# Editing a nanobody against an Immunity protein 63 domain

The surface covered by this nanobody ran across several strands of its target, over neighboring loops and onto a helix near the C-terminus, mixing aromatic side chains with polar and acidic ones. The target was an Immunity protein 63 domain-containing protein from Gimesia panareensis. All structures and binding changes came from computation on predicted interfaces, not from measurement.

Target sequence: MKNNFMNNVLLDQLVTKHRCLVEKFGFDLEVKKWFPYFGGSVCLKYRSDSLSVLITKGQDGIGYDVGNGDSAKEYWYSIDILWNYLQGNEEYKKMKPNHEFDFITEQIEWLGEVFSSANQAETEARLHELELSRSRMLFG

Starting nanobody: EVQLVESGGGLVQAGGSLRLSCVASGITGELKMMAWYRQPPGNERDWVATILASVTVYADSVKGRFTVSRDNAKNTLYLQMNSLEPEDTATYYCWDYSRRIWGQGTLVTVSS

Here is the predicted structure of the unmutated complex.
């Protein structure tokens, strides 16, 4: 009972904080989910024609991931990978924007373009190359 | 079909470090919602840490000493364990929340 009350408050706060996705950018909020482990965590999934945005609130902050609009296959890219892609980096550099949600909203037209059906396959190939480069840097 | 395989366990002296791995085979998606649990000898399975998309969450007993990370390119979840204590002795399991499967475990023994 106490956990359900706290999780409803956390869900409402998280939805309110990110309401521009629906109100300004036309996303549909598809998933509001609570995860029942230490401290409670909440997850929101938003979807548009070409994009999905996953927002996760845990004990240490809010995380952001971006995926394509195809619900048949779920794969999420972290903001550092997308930042590297926007910068044109061939090799992963450990860098990201200061405010990850601002990056998403400021680049939302670019994200929609690169994840469009015409570009998605090339985009994901490039993002996976960056993930492989990150793997070499961070994990050997 | 889908299996989780933990590795990297072993015997280590107190104060030492180990890195555990959990490799997913037969995967048709990414490892976005995963956890580490541990079962000390003669005790129940205890939660250690969770990675939930881009955030990580830790039990108080390991916070600051243990780090969870994920290598998406290799479908691998890591647990870096530093400043190990005899109380960290346990069989460590990974858990895939989306598929609701456990790995078979890897034993960590911390000697004084």
């Amino acid at each position: 009972m106490k956990n359900n009350f706290m999780n409803n408050v956390l869900l409402d706060q998280l939805v309110t904080k990110h309401r521009c996705l629906v109100e300004k950018f036309g996303f549909d909020l598809e998933v509001k989910k609570w995860f029942p482990y230490f401290g409670g965590s909440v997850c929101l999934k938003y979807r548009s024609d070409s994009l999905s945005v996953l927002i996760t609130k845990g004990q240490d902050g809010i995380g952001y991931d971006v995926g394509n609009g195809d619900s048949a296959k779920e794969y999420w890219y972290s903001i550092d990978i997308l930042w590297n892609y926007l910068q044109g980096n061939e090799e992963y550099k450990k860098m990201k924007p200061n405010h990850e949600f601002d990056f998403i909203t400021e680049q939302i037209e670019w994200l929609g373009e690169v994840f469009s059906s015409a570009n998605q396959a090339e985009t994901e190939a490039r993002l996976h190359e960056l993930e492989l480069s990150r793997s070499r840097m961070l994990f050997g | 079909e889908v299996q989780l395989v933990e590795s990297g366990g072993g015997l280590v002296q107190a104060g030492g470090s180990l890195r555990l791995s959990c490799v997913a085979s037969g995967i048709t998606g990414e490892l976005k919602m995963m956890a580490w649990y541990r079962q000390p000898p003669g005790n129940e399975r205890d939660w250690v840490a969770t990675i939930l998309a881009s955030v990580t969450v830790y039990a108080d007993s390991v916070k600051g000493r243990f780090t969870v990370s994920r290598d998406n390119a290799k479908n691998t979840l890591y647990l870096q364990m530093n400043s190990l204590e005899p109380e960290d002795t346990a069989t460590y399991y990974c858990w895939d929340y989306s598929r609701r499967i456990w790995g078979q475990g890897t034993l960590v023994t911390v000697s004084s």

Residues are numbered sequentially along each chain, not by an antibody scheme. At the start, the binder's CDR2 loop lay against target F35, F38, T56, Q59 and D65, while its framework met the helix at target L132, S135 and F139. Each round edited the working design, meaning the best nanobody so far, and was compared with it.

## Round 1: V to P at position 55, Y to F at position 58

With V to P at position 55 and Y to F at position 58, predicted affinity fell sharply. Binder V55 had rested on target T56, and binder Y58 had made a backbone hydrogen bond to target Q59. The variant had no reliable pose. Proline may have distorted CDR2, but its effect was not isolated.

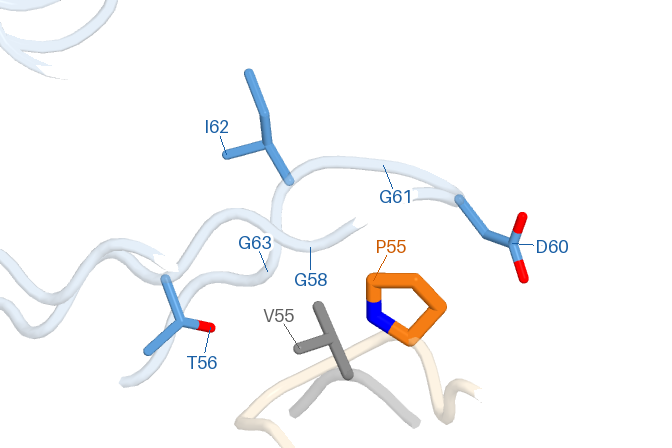
V to P at position 55 near target T56 and G63, with the old side chain gray, the new one orange and target residues blue. Only one of the repeated predictions is pictured each time, with dashes for its possible hydrogen bonds; the discussion ignores those that don't recur across predictions.

## Round 2: V to Y at position 55

On its own, V to Y at position 55 brought a large predicted loss. The binder could not be placed with confidence, and the space beside target T56 probably suited compact valine better than a bulky ring.

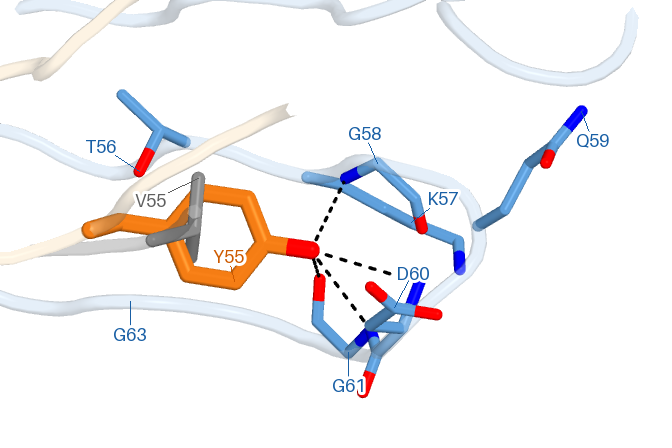
V to Y at position 55, beside target T56, K57 and Q59.

## Round 3: L to Y at position 52, Y to F at position 97

Combining L to Y at position 52 with Y to F at position 97 ranked worse. Binder L52 had lain against target F35 and T56, whereas binder Y97 only grazed target P36. That made position 52 the likelier cause, although the new pose was uncertain.

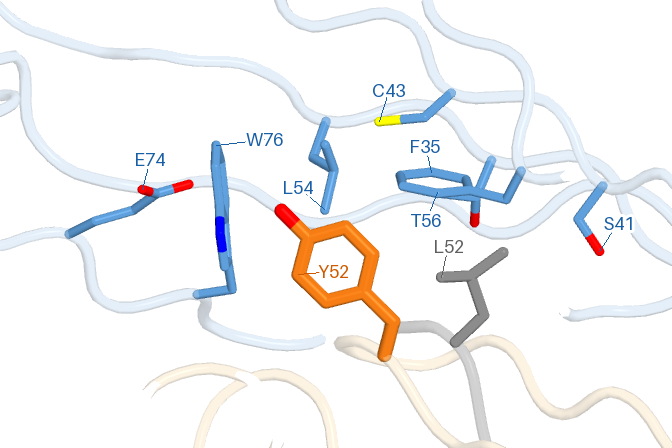
L to Y at position 52, with target F35, C43 and T56.

## Round 4: S to G at position 54, V to D at position 57

S to G at position 54 and V to D at position 57 were predicted to destabilize the complex greatly. Binder S54 had hydrogen-bonded to target D65, and binder V57 had touched target F38 and Q59. No dependable pose emerged. Burying a charge against phenylalanine is generally costly, but either edit could have been responsible.

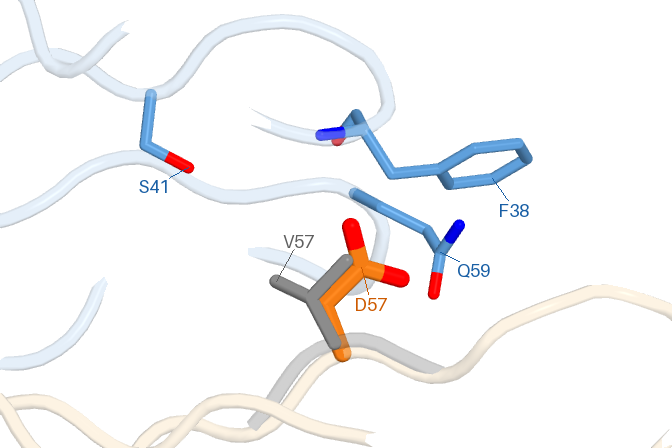
V to D at position 57, overlaid on the earlier pose near target F38 and Q59.

## Round 5: S to G at position 54

Alone, S to G at position 54 also ranked far worse, leaving the pose unresolved. Glycine removed the entire side chain next to target D65, so the cost may have come from a looser backbone or lost packing, and not necessarily from the missing hydroxyl.

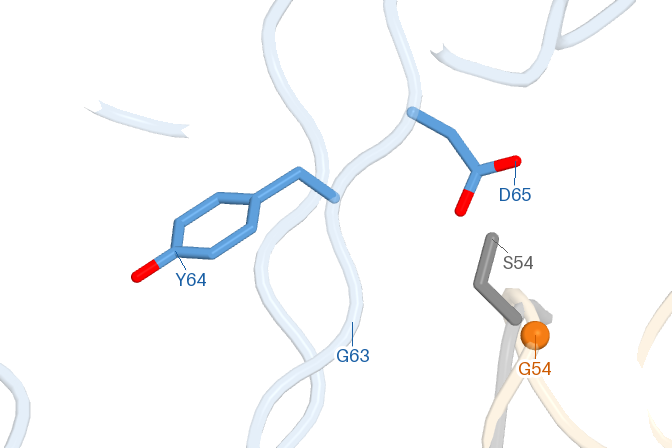
S to G at position 54, overlaid on the earlier pose near target G63, Y64 and D65.

## Round 6: E to F at position 30, S to Y at position 54

Predicted affinity fell steeply after E to F at position 30 and S to Y at position 54. The old side chains had met target Y75 and D65, respectively, and the new rings could not be reliably located. Tyrosine may have crowded the strand carrying target D65.

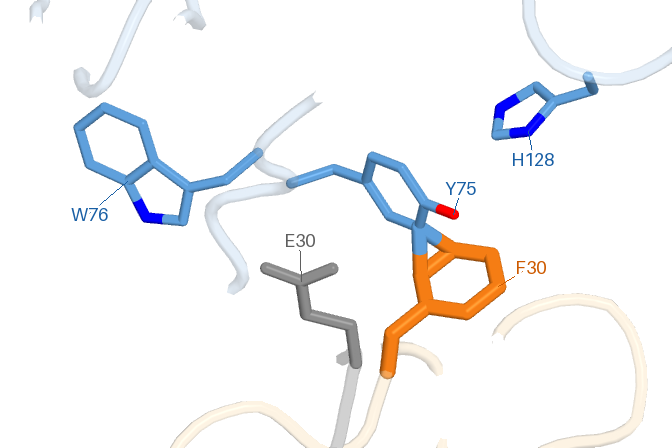
E to F at position 30, near target Y75 and W76.

## Round 7: T to V at position 50, V to R at position 57

T to V at position 50 with V to R at position 57 was expected to hurt badly. Binder T50 had lacked a steady contact, while binder V57 had leaned on target F38. The pose was doubtful, but a second charged replacement at 57 hinted that this patch preferred a nonpolar partner.

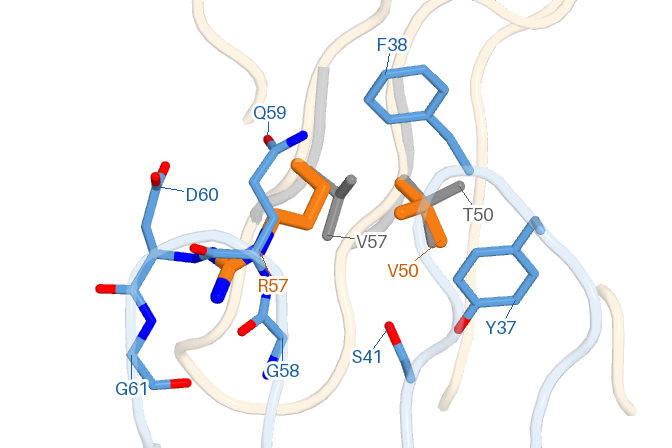
V to R at position 57 and T to V at position 50, overlaid on the earlier pose near target F38 and Q59.

## Round 8: L to Q at position 52, V to D at position 57

L to Q at position 52 and V to D at position 57 produced a large predicted loss. No trustworthy pose remained. Both edits made hydrophobic side chains polar, plausibly leaving target F35 and F38 poorly covered.

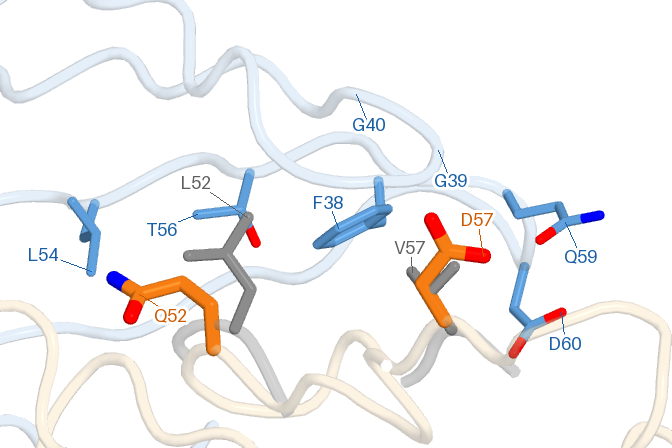
L to Q at position 52 and V to D at position 57, with target F38, T56 and Q59.

## Round 9: S to A at position 54, Y to G at position 58

With S to A at position 54 and Y to G at position 58, the design ranked far worse. The original residues had hydrogen-bonded to target D65 and Q59, and the new arrangement was unclear. Glycine might have loosened the backbone facing target Q59, though the edits were not separated.

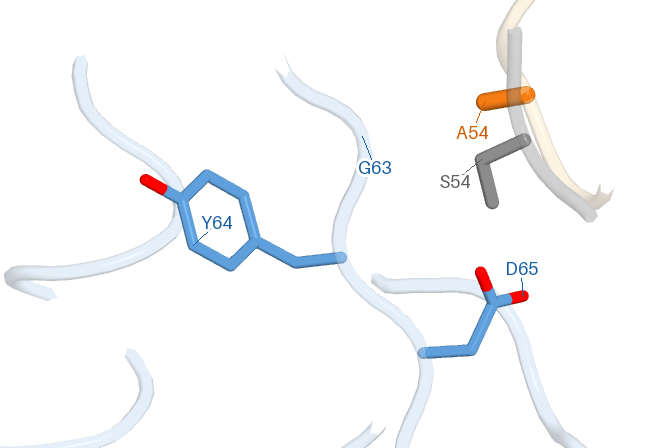
S to A at position 54, overlaid on the earlier pose beside target G63 and D65.

## Round 10: G to S at position 29, A to G at position 53

Predicted affinity rose with G to S at position 29 and A to G at position 53, and both entered the working design. Position 29 had no steady contact before or after. Binder A53 had pressed on target D65, whereas G53 only brushed target L54 and D65. Elsewhere, binder K32 gained packing against target W76, and binder N72 a hydrogen bond to target E131. Removing a methyl group may have let the binder settle differently, but neither edit was tested alone.

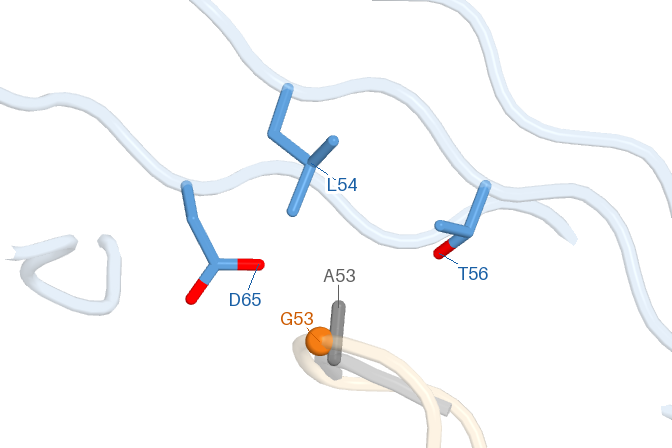
A to G at position 53, near target L54, T56 and D65.

## Round 11: L to A at position 52, Y to L at position 97

L to A at position 52 and Y to L at position 97 were predicted to destabilize the complex strongly. Binder A52 lost leucine's contact with target F35 and scarcely reached target T56, while binder residue 97 shifted from target F38 to F35. Alanine probably left a gap in the interface.

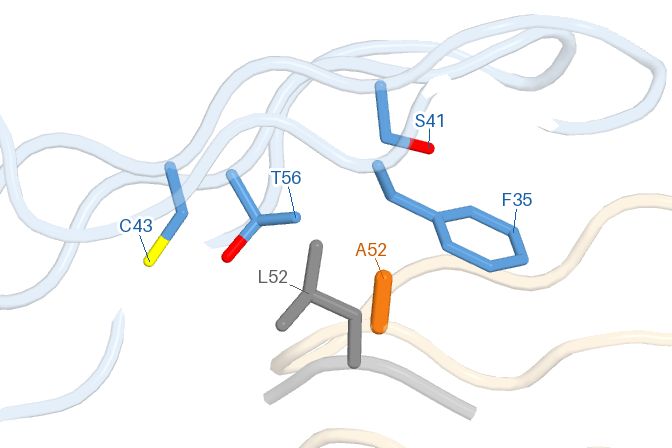
L to A at position 52, with target F35 and T56.

## Round 12: L to W at position 52, T to N at position 56

L to W at position 52 plus T to N at position 56 ranked far worse. The variant lacked a convincing pose. Because binder T56 had made no lasting contact, the simplest inference was that tryptophan overfilled leucine's place against target F35 and T56.

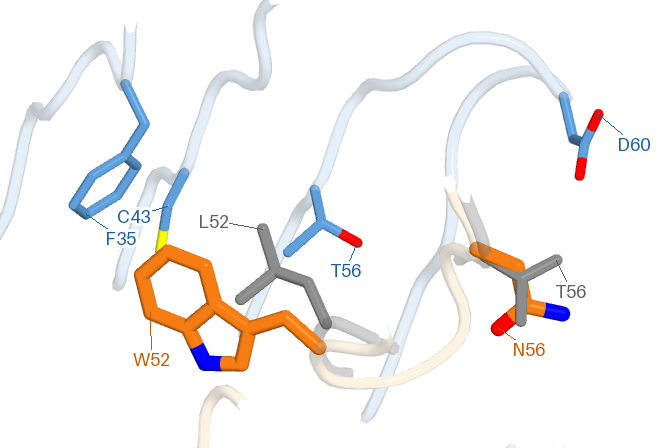
L to W at position 52 and T to N at position 56, near target F35, T56 and D60.

## Round 13: K to W at position 32, S to A at position 54

K to W at position 32 and S to A at position 54 gave a predicted gain, and both were kept. Binder W32 gave up lysine's hydrogen bond to the backbone of target W76 but nestled against target C43, L54 and W76, a hydrophobic patch suited to an indole ring. Binder A54 lost serine's side-chain bond to target D65, yet kept the backbone bond and the contact with target G63. The hydroxyl was therefore dispensable here, although the credit belonged to the pair.

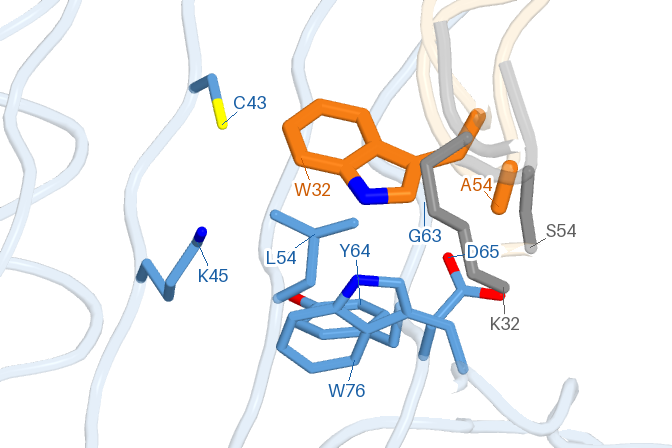
K to W at position 32 and S to A at position 54, with target C43, L54, D65 and W76.

## Round 14: G to N at position 53

G to N at position 53 made predicted affinity fall sharply. Binder N53 settled against target L54, but binder W32 lost its contacts with target L54 and W76, and binder L52 lost its backbone hydrogen bond to target T56. The added side chain apparently displaced its neighbors.

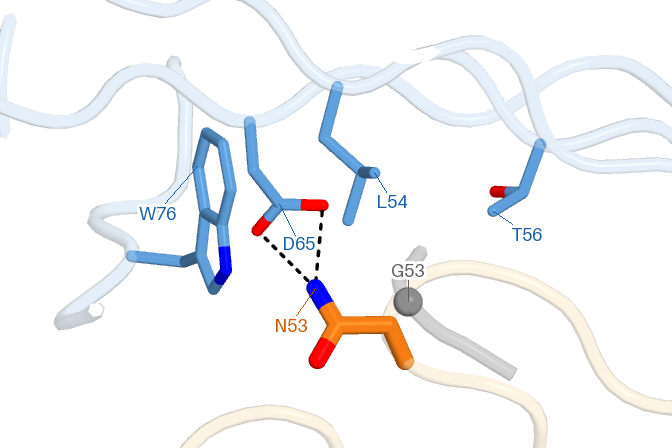
G to N at position 53, among target L54, T56, D65 and W76.

## Round 15: S to G at position 29, Y to L at position 97

S to G at position 29 with Y to L at position 97 left predicted affinity about level, and neither was kept. Position 29 stayed at the fringe, and binder residue 97 moved from target F35 and Y37 to F38. Binder K63 gained a salt bridge to target D60, while binder L52 lost packing against target T56. This tolerance suggested that the loss in round 11 came mainly from position 52.

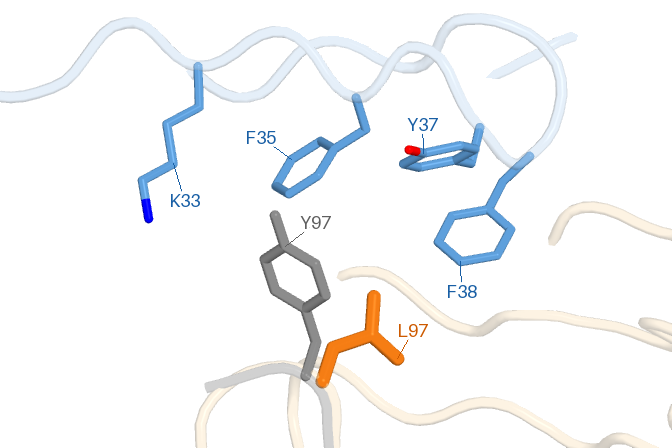
Y to L at position 97, near target F35, Y37 and F38.

## Round 16: E to S at position 30

E to S at position 30 ranked better and joined the working design. Binder E30 had only skimmed target E74 and W76. Binder S30 made a backbone-to-backbone hydrogen bond with target E74, bonded to the backbones of target E74 and W76, and lay against target Y75. A short, neutral side chain could probably approach this loop without repelling the acidic E74.

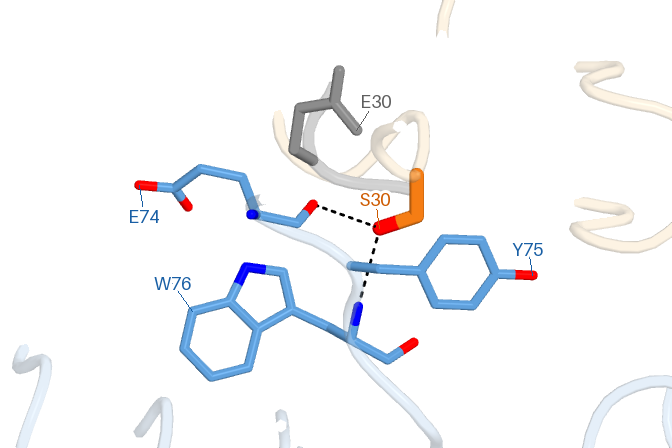
E to S at position 30, beside target E74, Y75 and W76.

## The resulting design

The best design came from round 16 and ranked far better than the start, with a confidently predicted interface. Its new residues were S29, S30, W32, G53 and A54.

Final sequence: EVQLVESGGGLVQAGGSLRLSCVASGITSSLWMMAWYRQPPGNERDWVATILGAVTVYADSVKGRFTVSRDNAKNTLYLQMNSLEPEDTATYYCWDYSRRIWGQGTLVTVSS

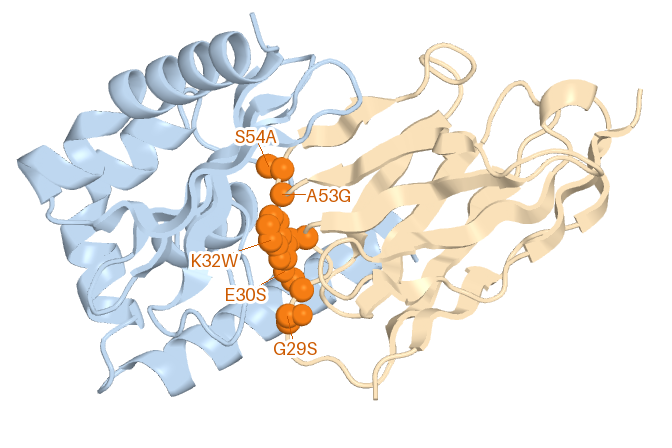
The whole final complex, with the target pale blue, the binder pale orange and side chains that differ from the start as orange spheres.

## What the predictions favored

In the binder's CDR1, the predictions favored a small hydrogen-bonding residue at 30 for the target loop from E74 to W76. They also favored tryptophan at 32, introduced alongside A54, against target C43, L54 and W76.

In CDR2, they favored a close fit: leucine at 52 against target F35 and T56, glycine at 53, alanine or serine at 54 beside target D65, and valines at 55 and 57 against target T56 and F38, respectively. Unedited framework residues also carried the interface, with binder W47 on target F38 and binder S69, D71, N72, A73 and Y78 along the helix.

The clearest things to avoid were asparagine at 53, glycine at 54 and tyrosine at 55, each a large predicted loss alone. Paired edits also argued, less directly, against resizing L52 or making it polar, and against bulk at 54, proline at 55 or charge at 57.